User: What chemical problem does this site on a brachyury protein-like target from Centruroides pose for a nanobody?

Target: MNSENNSIENNLVDSELWKTFHFQNNKMILTKAGRRMFPVVRLRIKCLDPNSMYNVALVFVSIDKHKWRYMNGFWFTSGPAEPQPSQDDQMTYIHPESPNFGSHLMSKDISFSKVKLTDKCNKTNGIVLNSLHKYKTKIVIEEVRPGCANRAVATIDFSITTFYAVTAYQSAVTA

Starting nanobody: EVQLVESGGGLVQAGGSLRLSCVASGIIDSISLMAWYRQPPGNERDWVATIEGERLFYADSVKGRFTVSRDNAKNTLYLQMNSLEPEDTATYYCWDNDNDIWGQGTLVTVSS

The predicted pose of the binder on its target:
């Protein structure tokens, strides 16, 4: 699999929007019920086999080994990161149109508009993150083959999707 | 459920100004993320500006010319558009992130 995307073309749609948020120290609010992301991760996928079946997933990755705090307009490290709230599969959001044919997935932008972020482990339909930690997203595309284990075909890492996860209270004080 | 209604669009000469309003029928939290998008004729919907609490974000094409603001007491989002250019011609939509709800749009036409 090539992280440079030479064989499977995919691009983050709305990269200008993401860059704008990125350069202003992007944050995403966590709520008990789950809060949608903004910006939304949207991508355009090319060069899939039109007749093969694929899963497309959004994966949240802890960037560093630090817990953070916000003071006087700046973010500072405040200690070692807390353990991630759950295992990798609970940090993964499979796009609702998965699995699907390559032809379908290439016919339109793939939007992760429905993913919700929460700080509460007892919610089963959201991605559970630690507040005051840094994350980024990546896309994982796997070929789905009947009777076989899925085969990873692409992983795309988006550095401009870095954000600080915050609660609503923390968002107000970090404004 | 929240409903959004935009107004304030119209025809304006290049260099002119307009102020768009987006009135919400429900309660909008003061930290709610709201945005303006626009759809030029025959093109896809493009992001324009976002407000989240006191944070303001703008597309490069509108920085310095447009200002997003809100009046929480009136449940209203505003877009002040100055120094309008023909390229700003579009239907402008407001959007509420928390509810994933769009307004019906208001047409802005900038004539040369």
């Amino acid at each position: 699999m090539n992280s440079e995307n030479n064989s499977i073309e995919n691009n983050l749609v709305d990269s200008e929007l993401w860059k704008t948020f990125h350069f202003q120290n992007n944050k995403m609010i966590l709520t008990k019920a789950g809060r949608r992301m903004f910006p939304v991760v949207r991508l355009r996928i090319k060069c899939l086999d039109p007749n093969s079946m694929y899963n497309v997933a959004l994966v949240f990755v802890s960037i560093d080994k630090h817990k953070w705090r916000y003071m006087n307009g700046f973010w500072f490290t405040s200690g070692p990161a807390e353990p991630q709230p759950s295992q990798d599969d609970q940090m993964t959001y499979i796009h609702p149109e998965s699995p699907n044919f390559g032809s379908h997935l290439m016919s339109k932008d793939i939007s992760f508009s429905k993913v919700k972020l929460t700080d509460k482990c007892n919610k089963t339909n959201g991605i559970v993150l630690n507040s005051l930690h840094k994350y980024k997203t990546k896309i994982v595309i796997e070929e789905v083959r009947p009777g076989c284990a899925n085969r990873a075909v692409a992983t795309i890492d988006f550095s401009i999707t870095t954000f600080y996860a915050v609660t609503a209270y923390q968002s107000a004080v970090t404004a | 459920e929240v409903q959004l209604v935009e107004s304030g669009g119209g025809l304006v000469q290049a260099g002119g100004s307009l102020r768009l309003s987006c009135v919400a029928s429900g309660i909008i939290d003061s930290i709610s993320l709201m945005a303006w998008y626009r759809q030029p004729p025959g093109n896809e919907r493009d992001w324009v500006a976002t407000i989240e609490g006191e944070r303001l974000f703008y597309a490069d094409s509108v920085k310095g010319r447009f200002t997003v603001s809100r009046d929480n007491a009136k449940n209203t989002l505003y877009l002040q558009m100055n120094s309008l250019e023909p390229e700003d011609t579009a239907t402008y939509y407001c959007w509420d992130n928390d509810n994933d709800i769009w307004g019906q749009g208001t047409l802005v036409t900038v004539s040369s």

Model: The binder must cover exposed nonpolar side chains while accommodating charges nearby. The target presents Leu17, Thr20, Phe21 and Gln24 on a helix, Lys27 on a strand, and Arg35, Arg36 and Phe38 on a loop. All structures and binding effects here, however plausible, are computed rather than measured. Numbering is sequential along each chain, with no antibody scheme.

User: Is predicted binding worse or better with Ile31Trp + Ala35Trp?

Model: Far worse. In the binder's CDR1, Ile31 rests against target Ala168, while Ala35 has no consistent partner. The variant yields no reliable pose, so crowding by the tryptophans is only a guess.

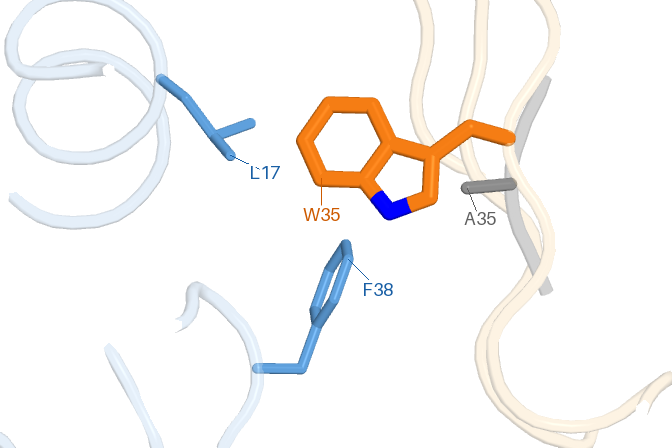
Ala35Trp near target Leu17 and Phe38, with the old side chain gray, the new one orange and target residues blue. Each close-up shows one of several predicted models, with close polar atoms joined by dashes; a bond that most other predictions lack is treated as absent in the text.

User: How does Leu33Trp + Trp95Phe compare with the baseline in computed affinity?

Model: It matches it closely. Binder positions 33 (CDR1) and 95 (CDR3) both keep contact with target Phe38. Trp33 also reaches target Phe21, which binder Trp47 leaves, so the gains and losses may cancel. The starting design remains the baseline.

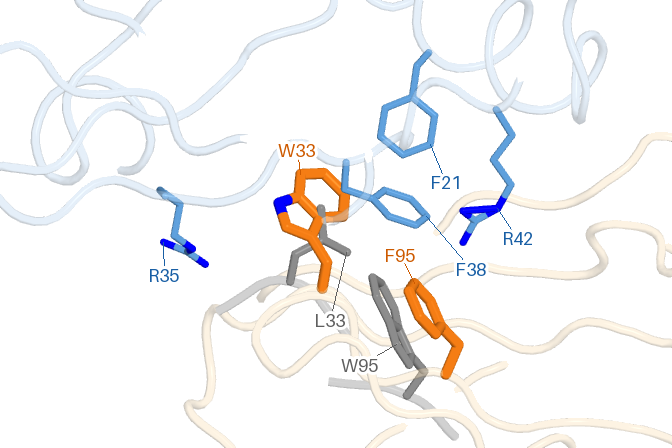
Leu33Trp + Trp95Phe with target Phe21, Arg35, Phe38 and Arg42.

User: Would Asn97Thr + Asp98Arg count as affinity-maturing?

Model: No, predicted affinity erodes sharply. In CDR3, Thr97 leans on target Phe38 but loses Asn97's hydrogen bond to the backbone of target Arg36. Arg98 replaces a salt bridge to target Arg35 with a like charge, which probably repels it.

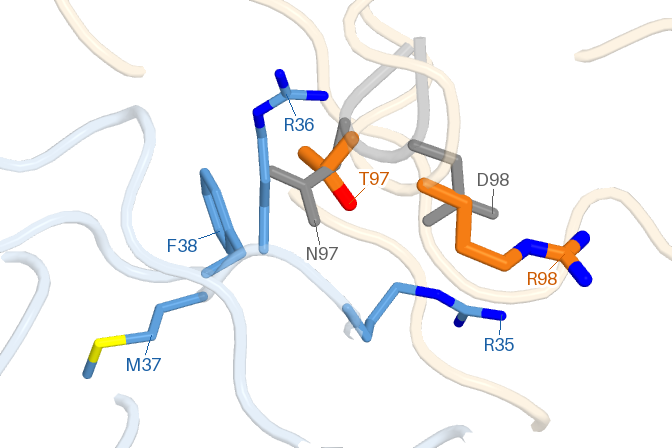
Asn97Thr + Asp98Arg with target Arg35, Arg36, Met37 and Phe38.

User: Is binding impaired by Phe57Tyr + Trp95Met?

Model: Yes, severely, in the prediction. Binder Phe57 in CDR2 normally covers target Thr20, Phe21 and Gln24, and Trp95 meets target Phe38. No dependable pose emerges to show whether the added hydroxyl or the lost ring matters more.

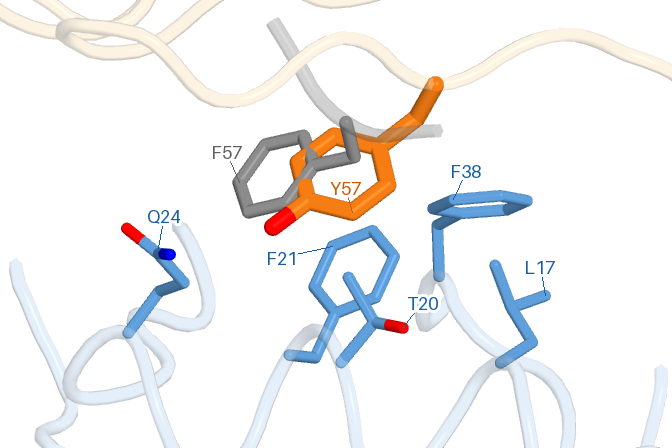
Phe57Tyr with target Leu17, Thr20, Phe21, Gln24 and Phe38.

User: Would you expect Asn97Ser + Asp100Asn to loosen the binder's hold?

Model: Yes, the modelled hold loosens greatly. Both original CDR3 residues engage target Arg36. Serine may be too short for Asn97's hydrogen bond, and Asn100 gives up a negative charge, but the pose is too uncertain to test either idea.

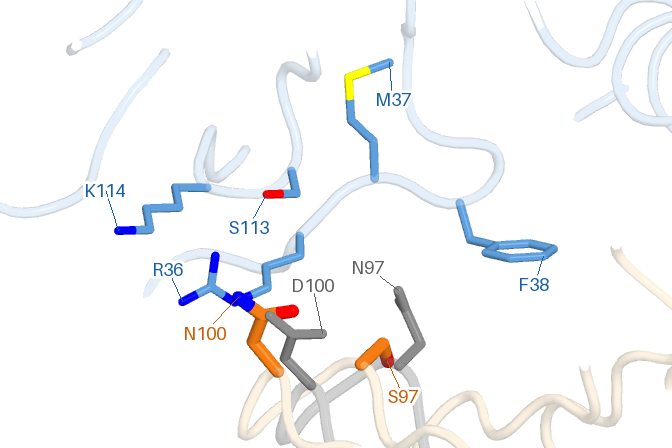
Asn97Ser + Asp100Asn with target Arg36, Met37, Phe38, Ser113 and Lys114.

User: Should I expect Ala35Ser + Arg55Gln to boost binding?

Model: Yes, a boost is predicted, and this becomes the baseline. In CDR2, Arg55 puts a positive charge beside target Lys27, whereas neutral Gln55 hydrogen-bonds to it and still touches target Ala175. Binder Leu56 gains a backbone hydrogen bond to target Gln24, and Ser35 grazes target Phe38. Relief of repulsion is a likely contributor, though the changes come together.

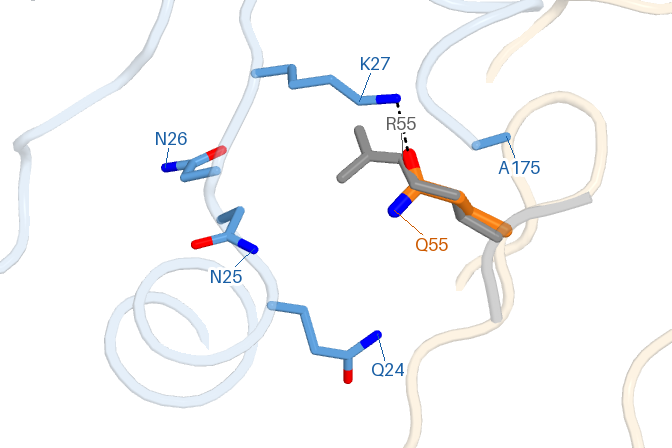
Arg55Gln with target Gln24, Asn25, Asn26, Lys27 and Ala175.

User: Does Ser32Trp + Thr50Val make predicted binding worse or better?

Model: Much worse. Trp32 in CDR1 presses on target Arg35, which serine only brushes, and that arginine loses its backbone hydrogen bond from binder Ile31 and its salt bridge to binder Glu52. Val50 in CDR2 keeps target Phe38 but loses Phe21, and the Gln55 hydrogen bond goes too. The extra bulk may displace useful polar contacts.

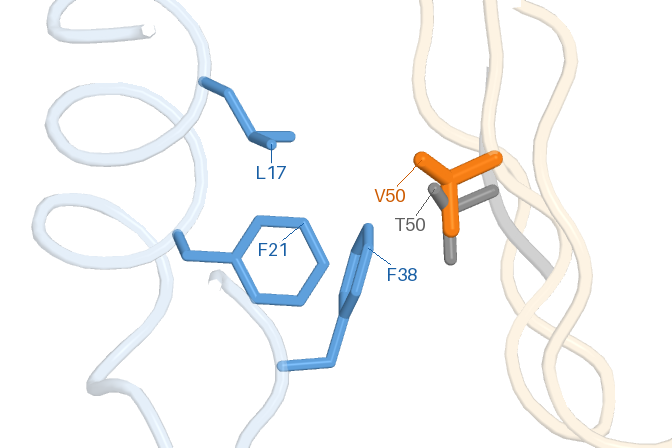
Thr50Val with target Leu17, Phe21 and Phe38.

User: Where does Gln55Arg + Phe57Tyr stand against the baseline in modelled affinity?

Model: It falls far short. Binder Arg55 trades the hydrogen bond to target Lys27 for a like charge. Tyr57 covers the same helix residues as phenylalanine, but binder Ile31 and Glu52 release target Arg35. Renewed repulsion is plausible, although the tyrosine may share the blame.

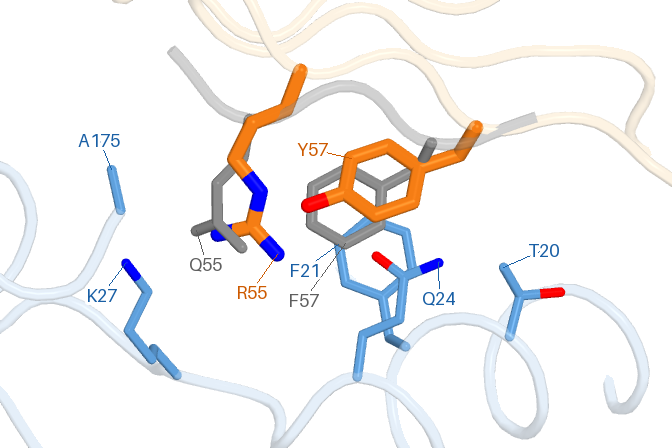
Gln55Arg + Phe57Tyr with target Thr20, Phe21, Gln24, Lys27 and Ala175.

User: Would Glu54Asp + Asp100His mature affinity?

Model: Yes, computed affinity improves, and both changes join the baseline. Binder position 54 in CDR2 only skims target Ala175 either way. His100 stays against target Arg36 but gives up the salt bridges Asp100 makes in the previous baseline to target Arg36 and Lys114. The contacts do not explain the gain.

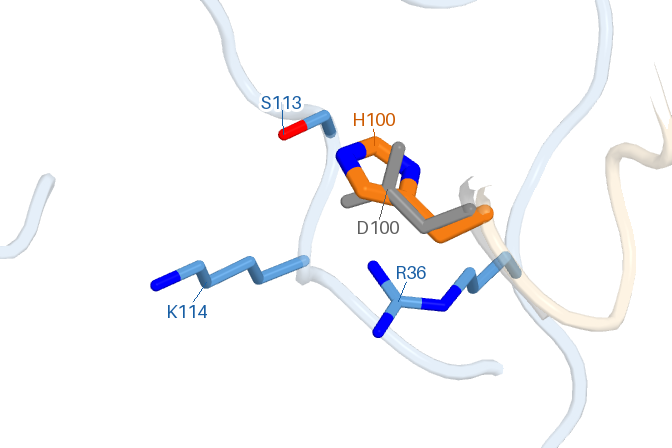
Asp100His with target Arg36, Ser113 and Lys114.

User: Does Ile31Asn + His100Asp impair binding?

Model: Yes, heavily, by prediction, and the pose shifts. Binder Asn31 loses Ile31's backbone hydrogen bond to target Arg35, while Asp100 leaves target Arg36 and just brushes Arg42. The binder's framework Tyr37 also comes off target Phe38. Since asparagine has the same backbone, isoleucine may help by positioning the loop.

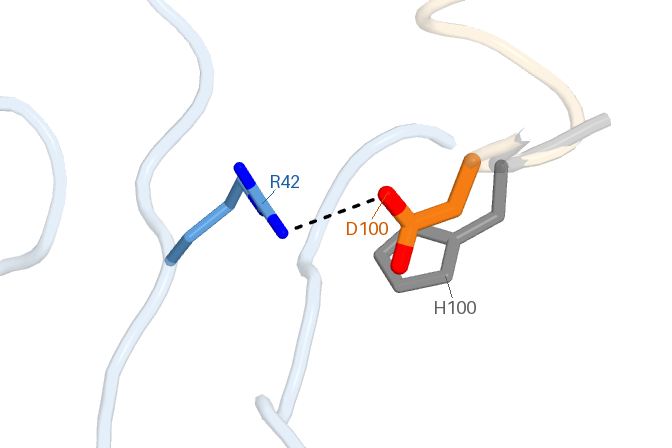
His100Asp near target Arg42, with the old binder laid onto the new pose.

User: Would Ile31Glu + Ser35Val loosen the hold?

Model: Yes, it is expected to loosen greatly. Binder Glu31 finds no lasting partner, and binder Glu52 loses its salt bridge to target Arg35. Val35 makes firmer contact than serine with target Phe38, but binder Tyr37 loses that ring, perhaps nudged aside by the branched side chain.

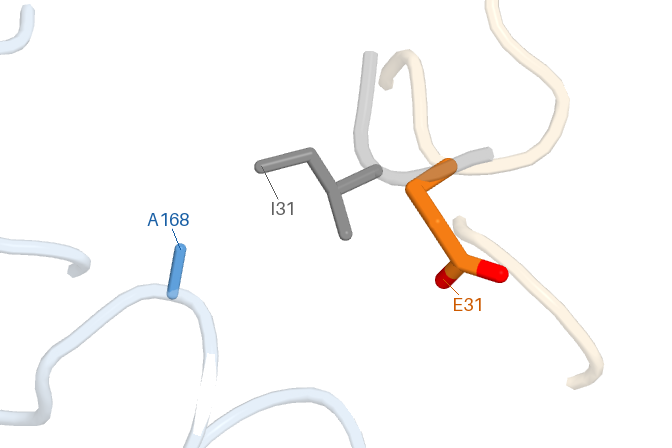
Ile31Glu near target Ala168.

User: Is a boost likely from Ser32Gln + Asp98Gln?

Model: No, expect a decline. Binder Gln32 loses serine's light touch on target Arg35. Gln98 lies against that arginine and hydrogen-bonds to the backbone of target Arg36, which apparently does not make up for Asp98's salt bridge.

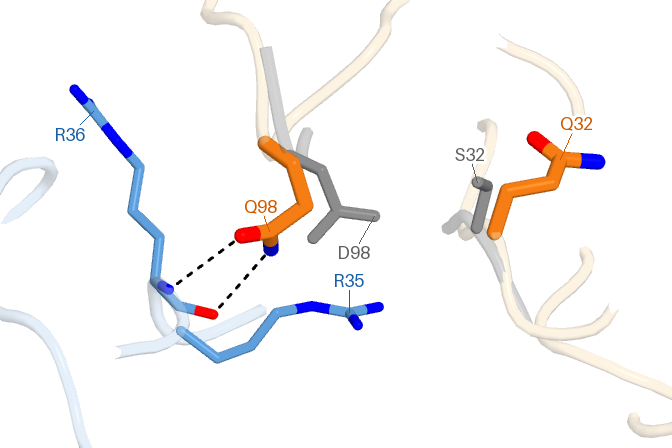
Ser32Gln + Asp98Gln with target Arg35 and Arg36.

User: Is modelled binding worse or better with Asn97Ile + Asp98Tyr?

Model: Far worse, with no trustworthy pose. In the baseline, binder Asn97 hydrogen-bonds to the backbone of target Met37 and touches Phe38, while Asp98 pairs with target Arg35. Isoleucine's side chain cannot hydrogen-bond and tyrosine is uncharged, so both polar anchors are probably lost.

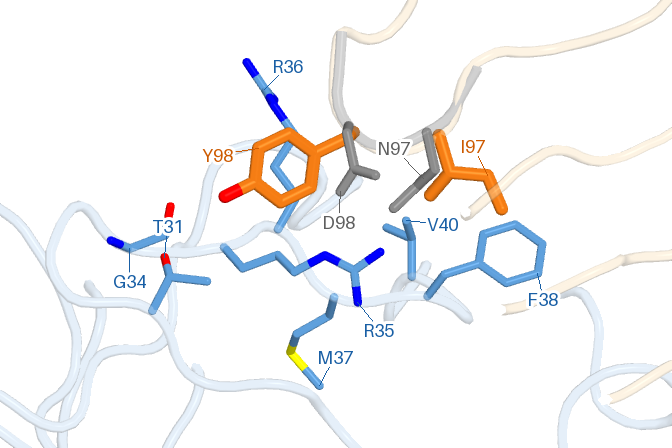
Asn97Ile + Asp98Tyr laid onto the earlier pose, near target Arg35, Arg36, Met37 and Phe38.

User: How does predicted affinity with Gln55Arg + His100Asp compare with the baseline?

Model: It falls well below, by a large margin. Binder Asp100 regains salt bridges to target Arg36 and Lys114, but Arg55 again faces target Lys27, and binder Leu56 loses its hydrogen bond to target Gln24. Repulsion may contribute, and the salt bridges do not rescue the variant.

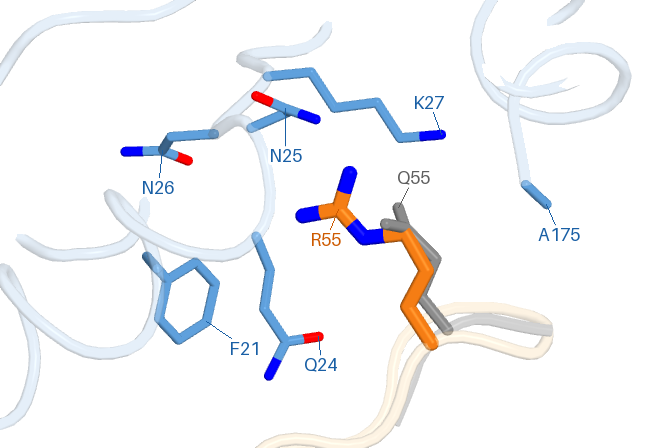
Gln55Arg with target Phe21, Gln24, Lys27 and Ala175.

User: Would Ser30Pro + Met34Leu be considered affinity-maturing?

Model: Yes, predicted affinity rises, making this the baseline. Neither CDR1 position has a stable target contact before or after, so contacts offer no explanation. Proline might stiffen the loop, or leucine might fit the binder's core better.

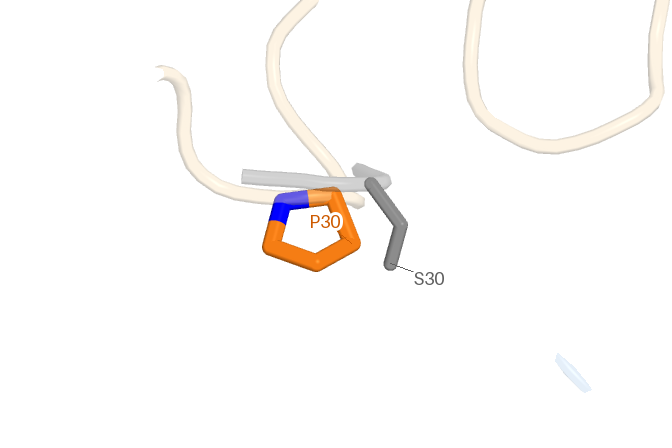
Ser30Pro, with no target residue close enough to be drawn.

User: Which design is best overall?

Model: That last variant, which carries Ser30Pro + Met34Leu + Ala35Ser + Glu54Asp + Arg55Gln + Asp100His. Its interface is confidently modelled, and its predicted binding is far better than the start's.

Final nanobody: EVQLVESGGGLVQAGGSLRLSCVASGIIDPISLLSWYRQPPGNERDWVATIEGDQLFYADSVKGRFTVSRDNAKNTLYLQMNSLEPEDTATYYCWDNDNHIWGQGTLVTVSS

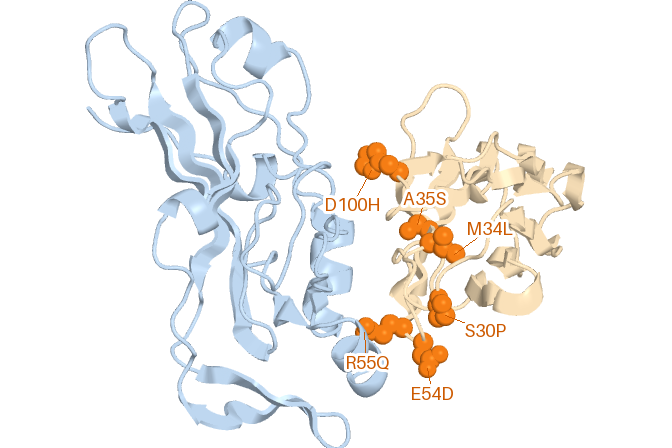
The final complex, with the target pale blue, the binder pale orange and changed side chains as orange spheres.

User: What does this target want from a binder?

Model: The predictions favor a largely nonpolar center with matched polar edges. Binder Trp47 and Phe57 lay aromatic rings on the target helix around Thr20 and Phe21, while binder Leu33, Tyr37 and Thr50 surround target Phe38.

At the edges, they favor neutral, hydrogen-bonding Gln55 opposite target Lys27, and acidic Glu52 and Asp98 around target Arg35. Binder Ile31 holds that arginine through its backbone, Asn97 bonds to the target loop's backbone, and His100 rests on target Arg36, where a salt bridge appears unnecessary.

They disfavor positive charge at binder positions 55 and 98, larger side chains at 32 and 35, tyrosine at 57, and replacing Ile31 or Asn97. Because every variant pairs two changes, these preferences for individual positions remain inferences.